The target is a plastocyanin-like domain-containing protein from Actinomycetes.

Target sequence: MGELTSIGYNGQPLRPPFRPVSPPEPVLVDLTALFPREPHRTGRYHPHGLQMHKVVNGTLSCWGLCEQGDWWGLVTYDISYGPKRKAVTHWVPAWTLKRT

Starting nanobody, numbered sequentially along its chain: QVQLVESGGGLVQPGGSLRLSCAASGFTISTYVLGWFRQDPGKEREFVAALNGIFGETAYADSVKGRFTISRDNAKNTLYLQMNNPKPEDTAVYYCARQRRSSRYLGIEYFDYWGQGTQVTVSS

Computed backbone of the complex, before any changes:
């Protein structure tokens, strides 16, 4: 029997879906994992385009369990677009994050 | 590239102890769920223990509770299985595994990367 899916990791009941992180924790967000680029694409590099093909510094404020049973993190980070920066706050899968 | 490399297997006497190691590379264990499975020849792999790298929470198969302990060292990016008071029925190839997603579920289908295995033999 290779499955223990009806209970928590240590035999405890399932915890609530939100686990706040207070104060928010610094985290690396791998945008290349979150938004993978297709192989073999051609075209010019646009230095003022959205800077998406990188790992960025962000903050993690909450862990949440999704409807399929996977953990996600609520993160905030900046995306650069030319001279501008825009903060993004959204849920991302845990595996796209690296803790420092 | 994701790699898991087990070590520390060997011959152990009943009632002794043995510590298995699983060195992980290509990912950081602190955001993944990892586990140990074992397999006798001709049988299916069976769950032994798991650790949620996010919170440090653990789960064990009933057959090993109280005898085996899963742990980790984040600085070494390494997972451990401490096998205390092993029995002849614990003889198997032991595999380290990582889930594709950090899921609450521990079915074998949730584990996508596997090490080569390390043999543990408990003498009779």
């Amino acid at each position: 029997m290779g499955e223990l899916t009806s209970i928590g990791y240590n035999g405890q009941p399932l915890r609530p879906p939100f686990r706040p992180v207070s104060p928010p924790e610094p985290v690396l967000v791998d945008l290349t994992a979150l938004f993978p680029r297709e192989p073999h694409r051609t075209g010019r590099y646009h230095p003022h385009g959205l800077q998406m093909h990188k790992v960025v510094n962000g903050t993690l404020s909450c862990w949440g369990l999704c409807e399929q049973g996977d953990w996600w993190g609520l993160v905030t980070y900046d995306i650069s677009y030319g001279p501008k920066r825009k903060a993004v706050t959204h849920w991302v899968p845990a595996w796209t994050l690296k803790r420092t | 590239q994701v790699q898991l490399v087990e070590s520390g297997g060997g011959l152990v006497q009943p009632g002794g102890s043995l510590r298995l190691s699983c060195a992980a590379s290509g990912f950081t264990i602190s955001t993944y769920v990892l586990g140990w499975f074992r397999q006798d020849p001709g049988k299916e792999r069976e769950f032994v223990a798991a650790l949620n790298g996010i919170f440090g929470e653990t789960a064990y198969a009933d057959s090993v509770k109280g005898r085996f302990t899963i742990s980790r060292d984040n600085a070494k990016n390494t997972l451990y299985l401490q096998m205390n008071n092993p029995k002849p029925e614990d003889t198997a190839v032991y595999y380290c595994a990582r889930q594709r997603r950090s899921s609450r579920y521990l079915g074998i289908e949730y584990f996508d990367y596997w090490g080569q295995g390390t043999q543990v033999t408990v003498s009779s």

All structures and binding effects described here are computed, not measured.

In round 1 the binder carries tryptophan in place of Asn52 and isoleucine in place of Thr58, both in CDR2, with tyrosine in place of Arg104 in CDR3. Its predicted affinity falls. Arg104 lies against the target's Leu14, Leu65 and Gly69, while the other two contribute little contact. The variant has no reliable pose, so the cause is unresolved.

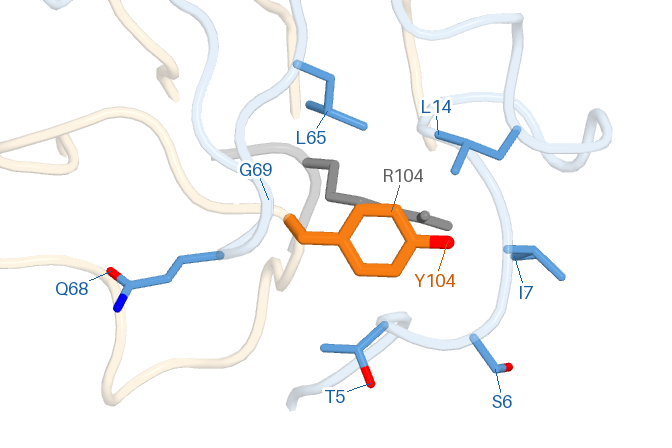
Tyrosine in place of Arg104, overlaid on the earlier pose near target Leu14, Leu65 and Gly69, with the old side chain gray, the new orange and target residues blue. In every panel, a dashed line is a polar contact in that particular model; a bond that most other predictions lack is treated as absent in the text.

According to the prediction, proline in place of Ser102 makes the binder worse at holding the target in round 2. This CDR3 serine forms a backbone hydrogen bond with the target's Trp71. Proline restricts backbone shape, but with no dependable model of the complex, its effect on that bond is unknown.

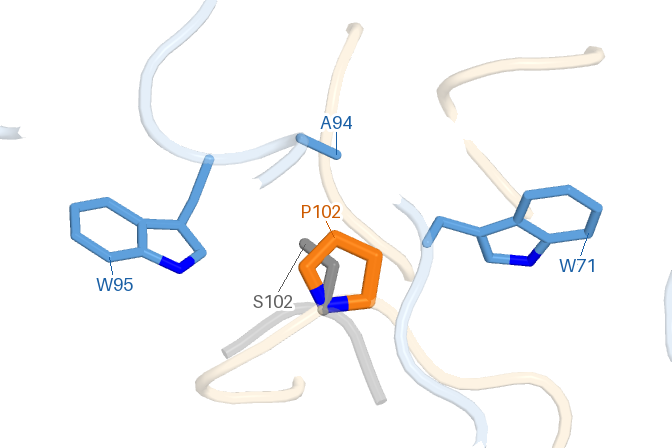
Proline in place of Ser102, near target Trp71, Ala94 and Trp95.

For round 3's variant, with glutamine in place of Arg104, predicted affinity stays about level. The pose shifts, yet glutamine keeps the packing against the target's Leu14, Leu65 and Gly69 and the backbone bond to Gly69. The positive charge appears dispensable here. The starting design remains the running best.

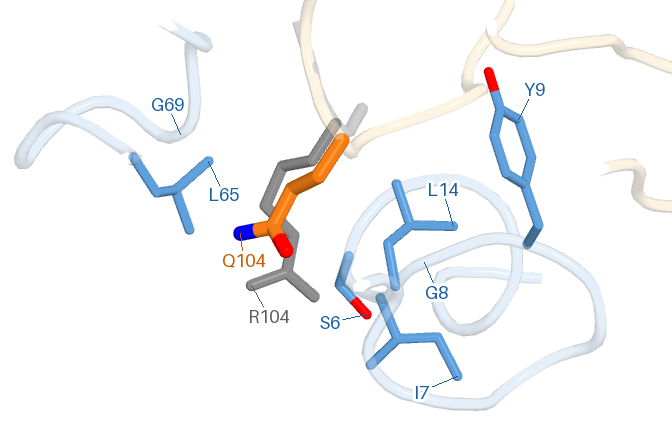
Glutamine in place of Arg104, near target Leu14, Leu65 and Gly69.

Aspartate in place of Ser30, applied to CDR1 in round 4, yields a binder predicted to be roughly equivalent to the running best. Serine only grazes the target's Arg99, whereas aspartate rests against it. The charges are complementary, but no salt bridge appears, and the substitution is not kept.

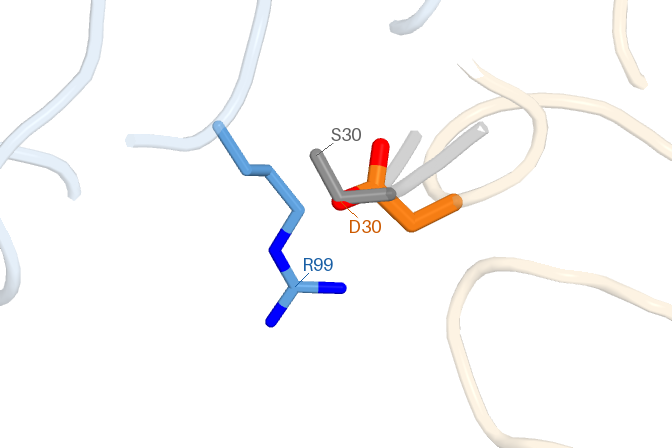
Aspartate in place of Ser30, beside target Arg99.

Round 5 combines valine in place of Gly53, proline in place of Ser102 and glycine in place of Arg104. Modelled binding is weaker, with no trustworthy pose. Valine adds bulk in CDR2 near the target's Arg99, and glycine removes the side chain that covers the target's Leu14 and Leu65. The proline, unfavorable alone, could also be responsible.

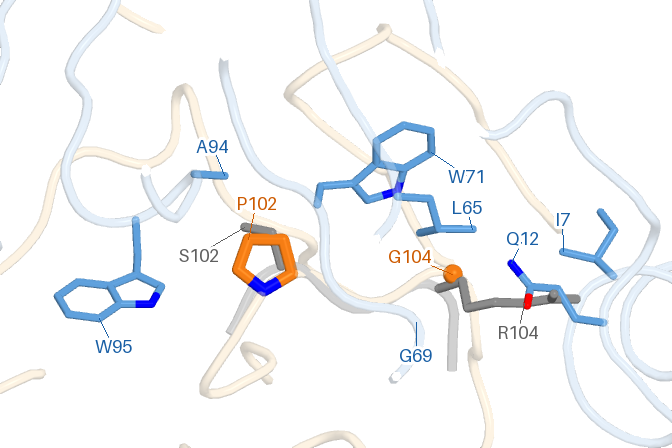
Glycine in place of Arg104 and proline in place of Ser102, near target Leu65, Gly69 and Trp71.

In round 6, with leucine in place of Phe55, predicted recognition of the target is poorer. This CDR2 ring packs against the target's Arg19, Trp63 and Trp71. Leucine is hydrophobic too, but lacks a flat aromatic face for tryptophan and arginine to lie against. That is a plausible explanation, although the variant's placement is uncertain.

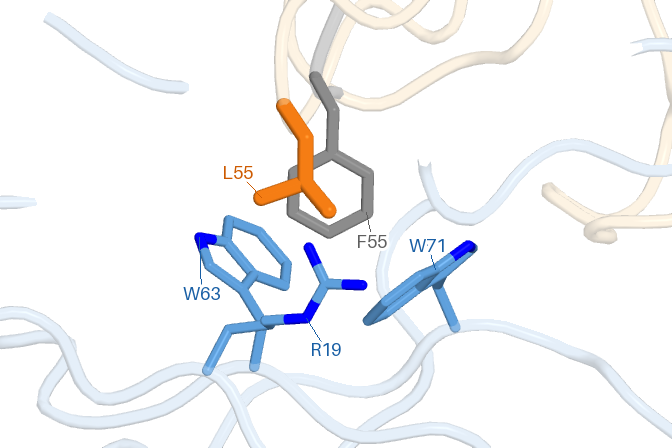
Leucine in place of Phe55, near target Arg19, Trp63 and Trp71.

Should the binder carry glutamate in place of Ile54, as in round 7, its affinity is expected to fall. Ile54 shares the target's Trp63 and Trp71 with its CDR2 neighbor, and its backbone bonds to the target's Arg99. No convincing pose emerges, perhaps because burying a carboxylate against those rings costs it favorable contact with water.

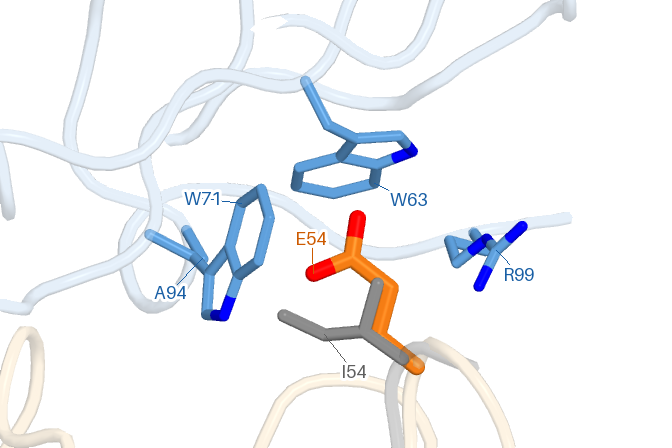
Glutamate in place of Ile54, overlaid on the earlier pose near target Trp63, Trp71 and Arg99.

Round 8 brings phenylalanine in place of Tyr32, isoleucine in place of Ser102 and phenylalanine in place of Tyr105. The prediction makes this binder worse at holding the target. Tyr32, in CDR1, packs on the target's Trp95 and hydrogen-bonds to its backbone, and phenylalanine lacks a hydroxyl for such bonding. Without a reliable pose, that loss cannot be separated from the CDR3 changes.

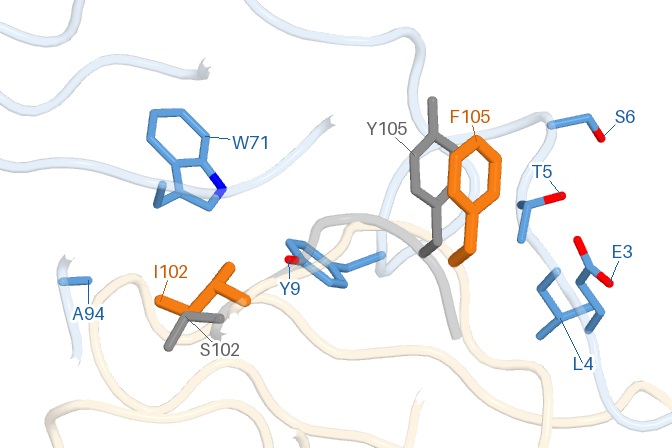
Phenylalanine in place of Tyr105 and isoleucine in place of Ser102, overlaid on the earlier pose near target Tyr9, Trp71 and Ala94.

For the round 9 variant, with tryptophan in place of Tyr105, computed affinity falls. The CDR3 tyrosine only brushes the target's Gln68 and Gly69, and the larger ring gives no settled complex. These sparse contacts do not explain the result.

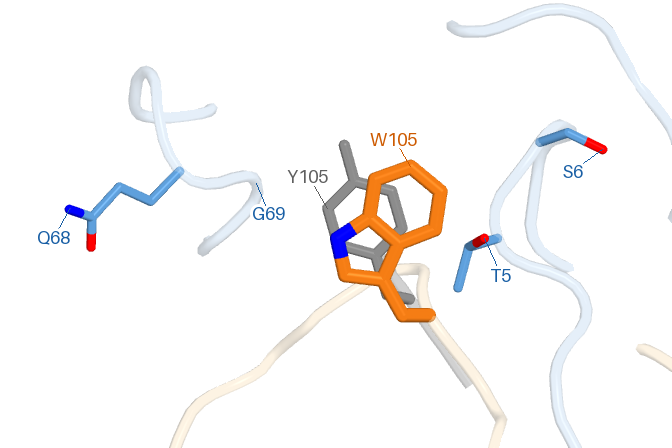
Tryptophan in place of Tyr105, overlaid on the earlier pose near target Gln68 and Gly69.

Asparagine in place of Arg101, tryptophan in place of Arg104 and methionine in place of Leu106 yield a predicted looser binder in round 10. Arg101 hydrogen-bonds to the target's Gln68 and forms a salt bridge with its Asp70, while Leu106 packs on the target's Tyr9. Neutral asparagine cannot supply that bridge, but the pose is doubtful and any of these CDR3 changes may matter.

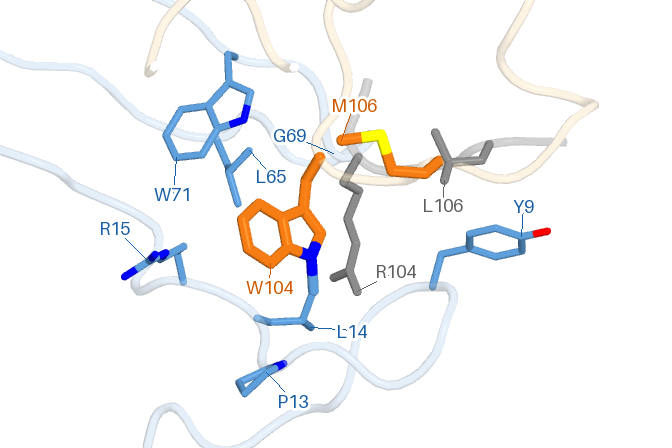
Tryptophan in place of Arg104 and methionine in place of Leu106, near target Tyr9, Leu14 and Leu65.

With isoleucine in place of Glu57, glycine in place of Arg101 and methionine in place of Ser103, modelled binding in round 11 is weaker. Glu57, in CDR2, pairs with the target's Arg15 and Arg19, and Ser103 bonds to the backbone of the target's Gly69. Removing the charges of both Glu57 and Arg101 may be costly, though no credible pose is available to show it.

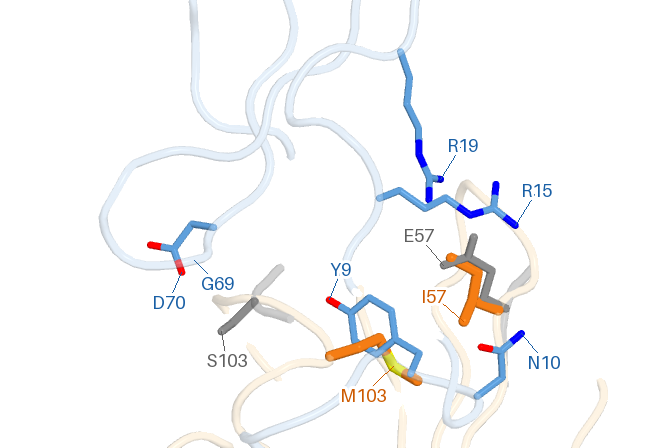
Isoleucine in place of Glu57 and methionine in place of Ser103, overlaid on the earlier pose near target Arg15, Arg19 and Gly69.

Round 12 has tryptophan in place of Ser102, tyrosine in place of Ser103 and lysine in place of Gly107, and predicted recognition is poorer. The serines lie along the target strand from Gly69 to Trp71, while Gly107 has no lasting contact. Large rings might crowd this close approach, but the variant cannot be placed with confidence.

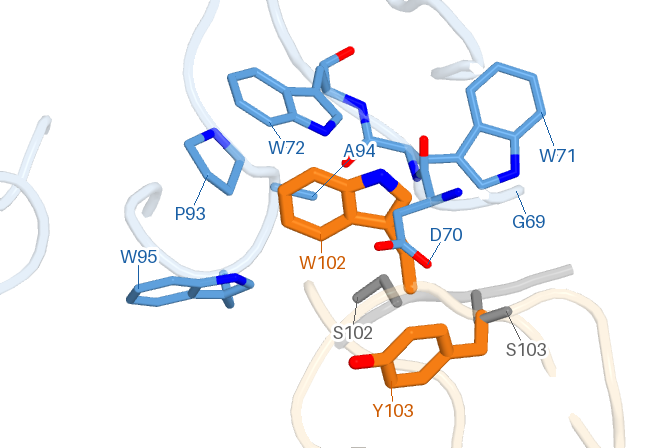
Tryptophan in place of Ser102 and tyrosine in place of Ser103, overlaid on the earlier pose near target Gly69, Asp70 and Trp71.

Should CDR2 carry valine in place of Ile54, tryptophan in place of Glu57 and tyrosine in place of Thr58, as in round 13, affinity is expected to drop. Valine offers less surface to the target's Trp63 and Trp71, and tryptophan cannot form salt bridges with its Arg15 and Arg19. The pose is again uncertain, and none of these changes is carried forward.

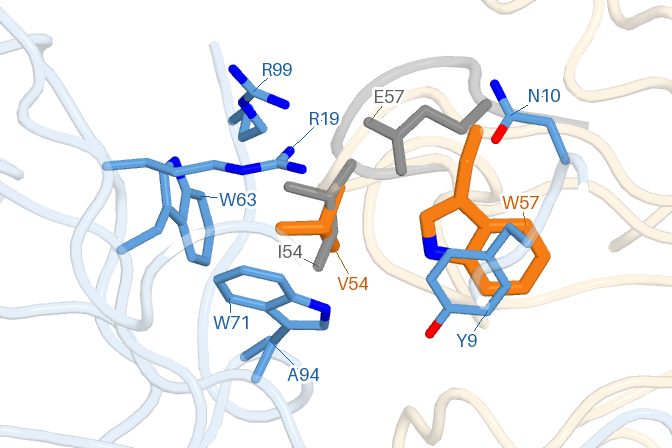
Valine in place of Ile54 and tryptophan in place of Glu57, overlaid on the earlier pose near target Arg19, Trp63 and Trp71.

Round 14 joins isoleucine in place of Thr31, proline in place of Ser102 and glutamine in place of Arg104. According to the prediction, the binder holds the target better, and it becomes the running best. In CDR1, Ile31 still packs on the target's Arg99 but gives up threonine's contacts with Leu97 of the target. Pro102 preserves the backbone bond to the target's Trp71, Gln104 adds a hydrogen bond to the backbone of the target's Arg15, and the binder's Arg101 now packs on the target's Trp95.

Alone, the proline was unfavorable and the glutamine neutral. The isoleucine has no separate test, so the gain belongs to the combination.

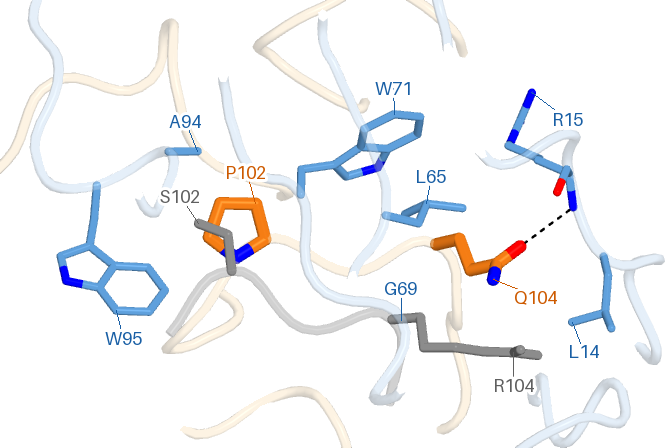
Glutamine in place of Arg104 and proline in place of Ser102, near target Leu14, Arg15, Gly69 and Trp71.

Round 15 returns to aspartate in place of Ser30, and predicted affinity relative to the running best rises. The pose shifts, and where serine hardly reached the target's Arg99, aspartate packs against it and bonds to it through the binder's backbone. This variant becomes the running best. The same substitution was neutral in round 4, so its value evidently depends on the surrounding sequence.

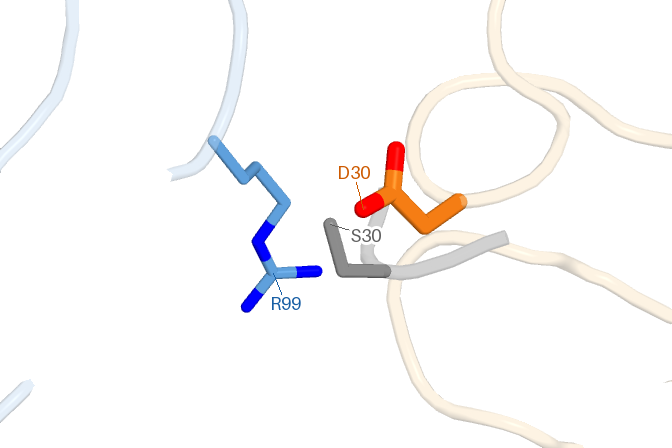
Aspartate in place of Ser30, with target Arg99.

Aspartate in place of Tyr32, threonine in place of Gly53 and arginine in place of Tyr110 yield a predicted tighter binder in round 16. In a shifted pose, Asp32 abandons tyrosine's packing on the target's Trp95, while Thr53 makes a backbone bond to the target's Arg99. The binder's Asp30 gains a salt bridge and further hydrogen bonding with Arg99, and its Ile31 reaches the target's Leu97.

In CDR3, position 110 previously had no steady contact. Its arginine bonds to the backbone of the target's Gln68 and takes over the salt bridge to the target's Asp70 from the binder's Arg101. No substitution can be credited alone, and all three enter the running best.

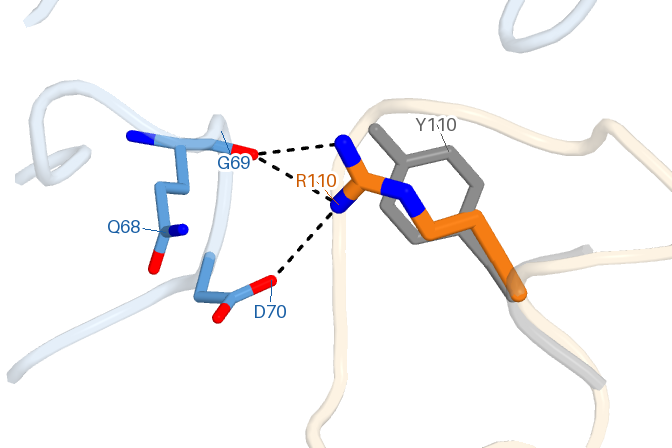
Arginine in place of Tyr110, with the old binder overlaid on the new pose, near target Gln68, Gly69 and Asp70.

With tyrosine in place of Ile54, glutamate in place of Gln104 and asparagine in place of Glu109, computed binding in round 17 is weaker than for the running best. Tyr54 hydrogen-bonds to the target's Glu25 and Trp63 but loses packing on its Trp71 and the backbone bond to its Arg99. The binder's Ile31 and Thr53 also lose contacts with Arg99. Glu104 retains glutamine's contacts, and position 109 stays clear of the target, so disruption around position 54 is the likeliest, though unproven, cause.

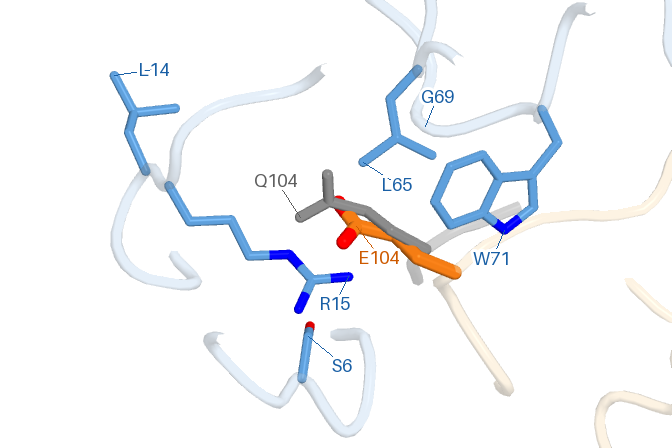
Glutamate in place of Gln104, near target Leu14, Leu65 and Gly69.

Round 18 restores serine in place of Asp30, serine in place of Pro102 and arginine in place of Gln104, and predicted recognition is far poorer. Ser30 keeps the hydrogen bonding to the target's Arg99 but loses the packing and salt bridge. Positions 102 and 104 retain their backbone bonds, yet the pose shifts and the binder's Arg110 lets go of the target's Gln68. Those backbone bonds alone appear insufficient to sustain the fit.

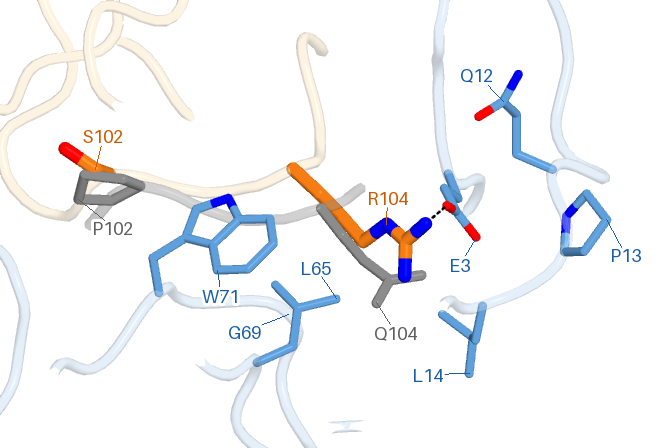
Arginine in place of Gln104 and serine in place of Pro102, near target Leu14, Leu65, Gly69 and Trp71.

Should the binder carry tyrosine in place of Asn52, valine in place of Leu106 and leucine in place of Gly107, as in round 19, its affinity is expected to fall sharply. Tyr52 gains packing on the target's Arg15, and Leu107 on its Tyr9. However, the pose moves, position 106 exchanges the target's Asn10 for its Gln12, and the binder's Ser103 loses its bond to the target's Gly69. The new contacts seem not to repay the displacement.

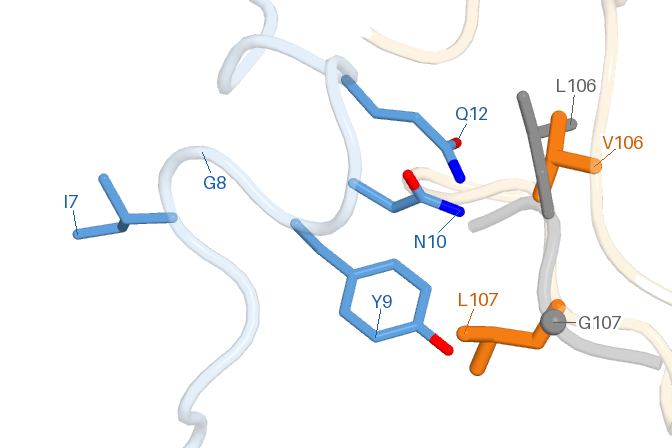
Valine in place of Leu106 and leucine in place of Gly107, near target Tyr9, Asn10 and Gln12.

The best design overall comes from round 16 and is predicted to bind far better than the starting nanobody, with a confidently modelled interface. It carries forward Asp30, Ile31, Asp32, Thr53, Pro102, Gln104 and Arg110.

Its sequence is: QVQLVESGGGLVQPGGSLRLSCAASGFTIDIDVLGWFRQDPGKEREFVAALNTIFGETAYADSVKGRFTISRDNAKNTLYLQMNNPKPEDTAVYYCARQRRPSQYLGIERFDYWGQGTQVTVSS

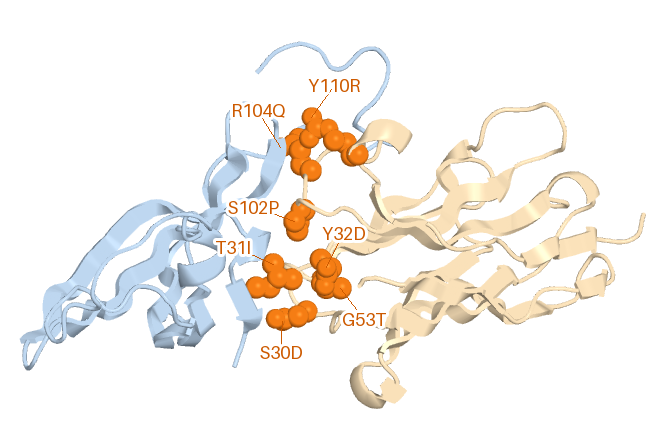
The final complex, with the target pale blue, the binder pale orange and side chains that differ from the start as orange spheres.

The predictions favor a binder that covers the target's Trp63 and Trp71 with a branched hydrophobic side chain at position 54 and an aromatic ring at 55. The binder's Ile31 extends this packing across the target's Trp63, Ala94 and Leu97 to Arg99. Complementary charges surround the patch: binder Asp30 meets target Arg99, binder Glu57 meets target Arg15 and Arg19, and binder Arg110 meets target Asp70.

In CDR3, the favored arrangement has Pro102, a small Ser103 and a neutral Gln104 hydrogen-bonding to the target's backbone at Gly69 and Trp71. Beside them, the binder's Arg101 rests on the target's Trp95, and its Leu106 on the target's Asn10. The predictions argue against glutamate at 54, leucine at 55 and tryptophan at 105 and, less directly, against added bulk at 52, 103 and 107. They also favor keeping Asp30, Ile31, Pro102 and Gln104 together, since the aspartate, proline and glutamine each bring no gain alone on the starting nanobody.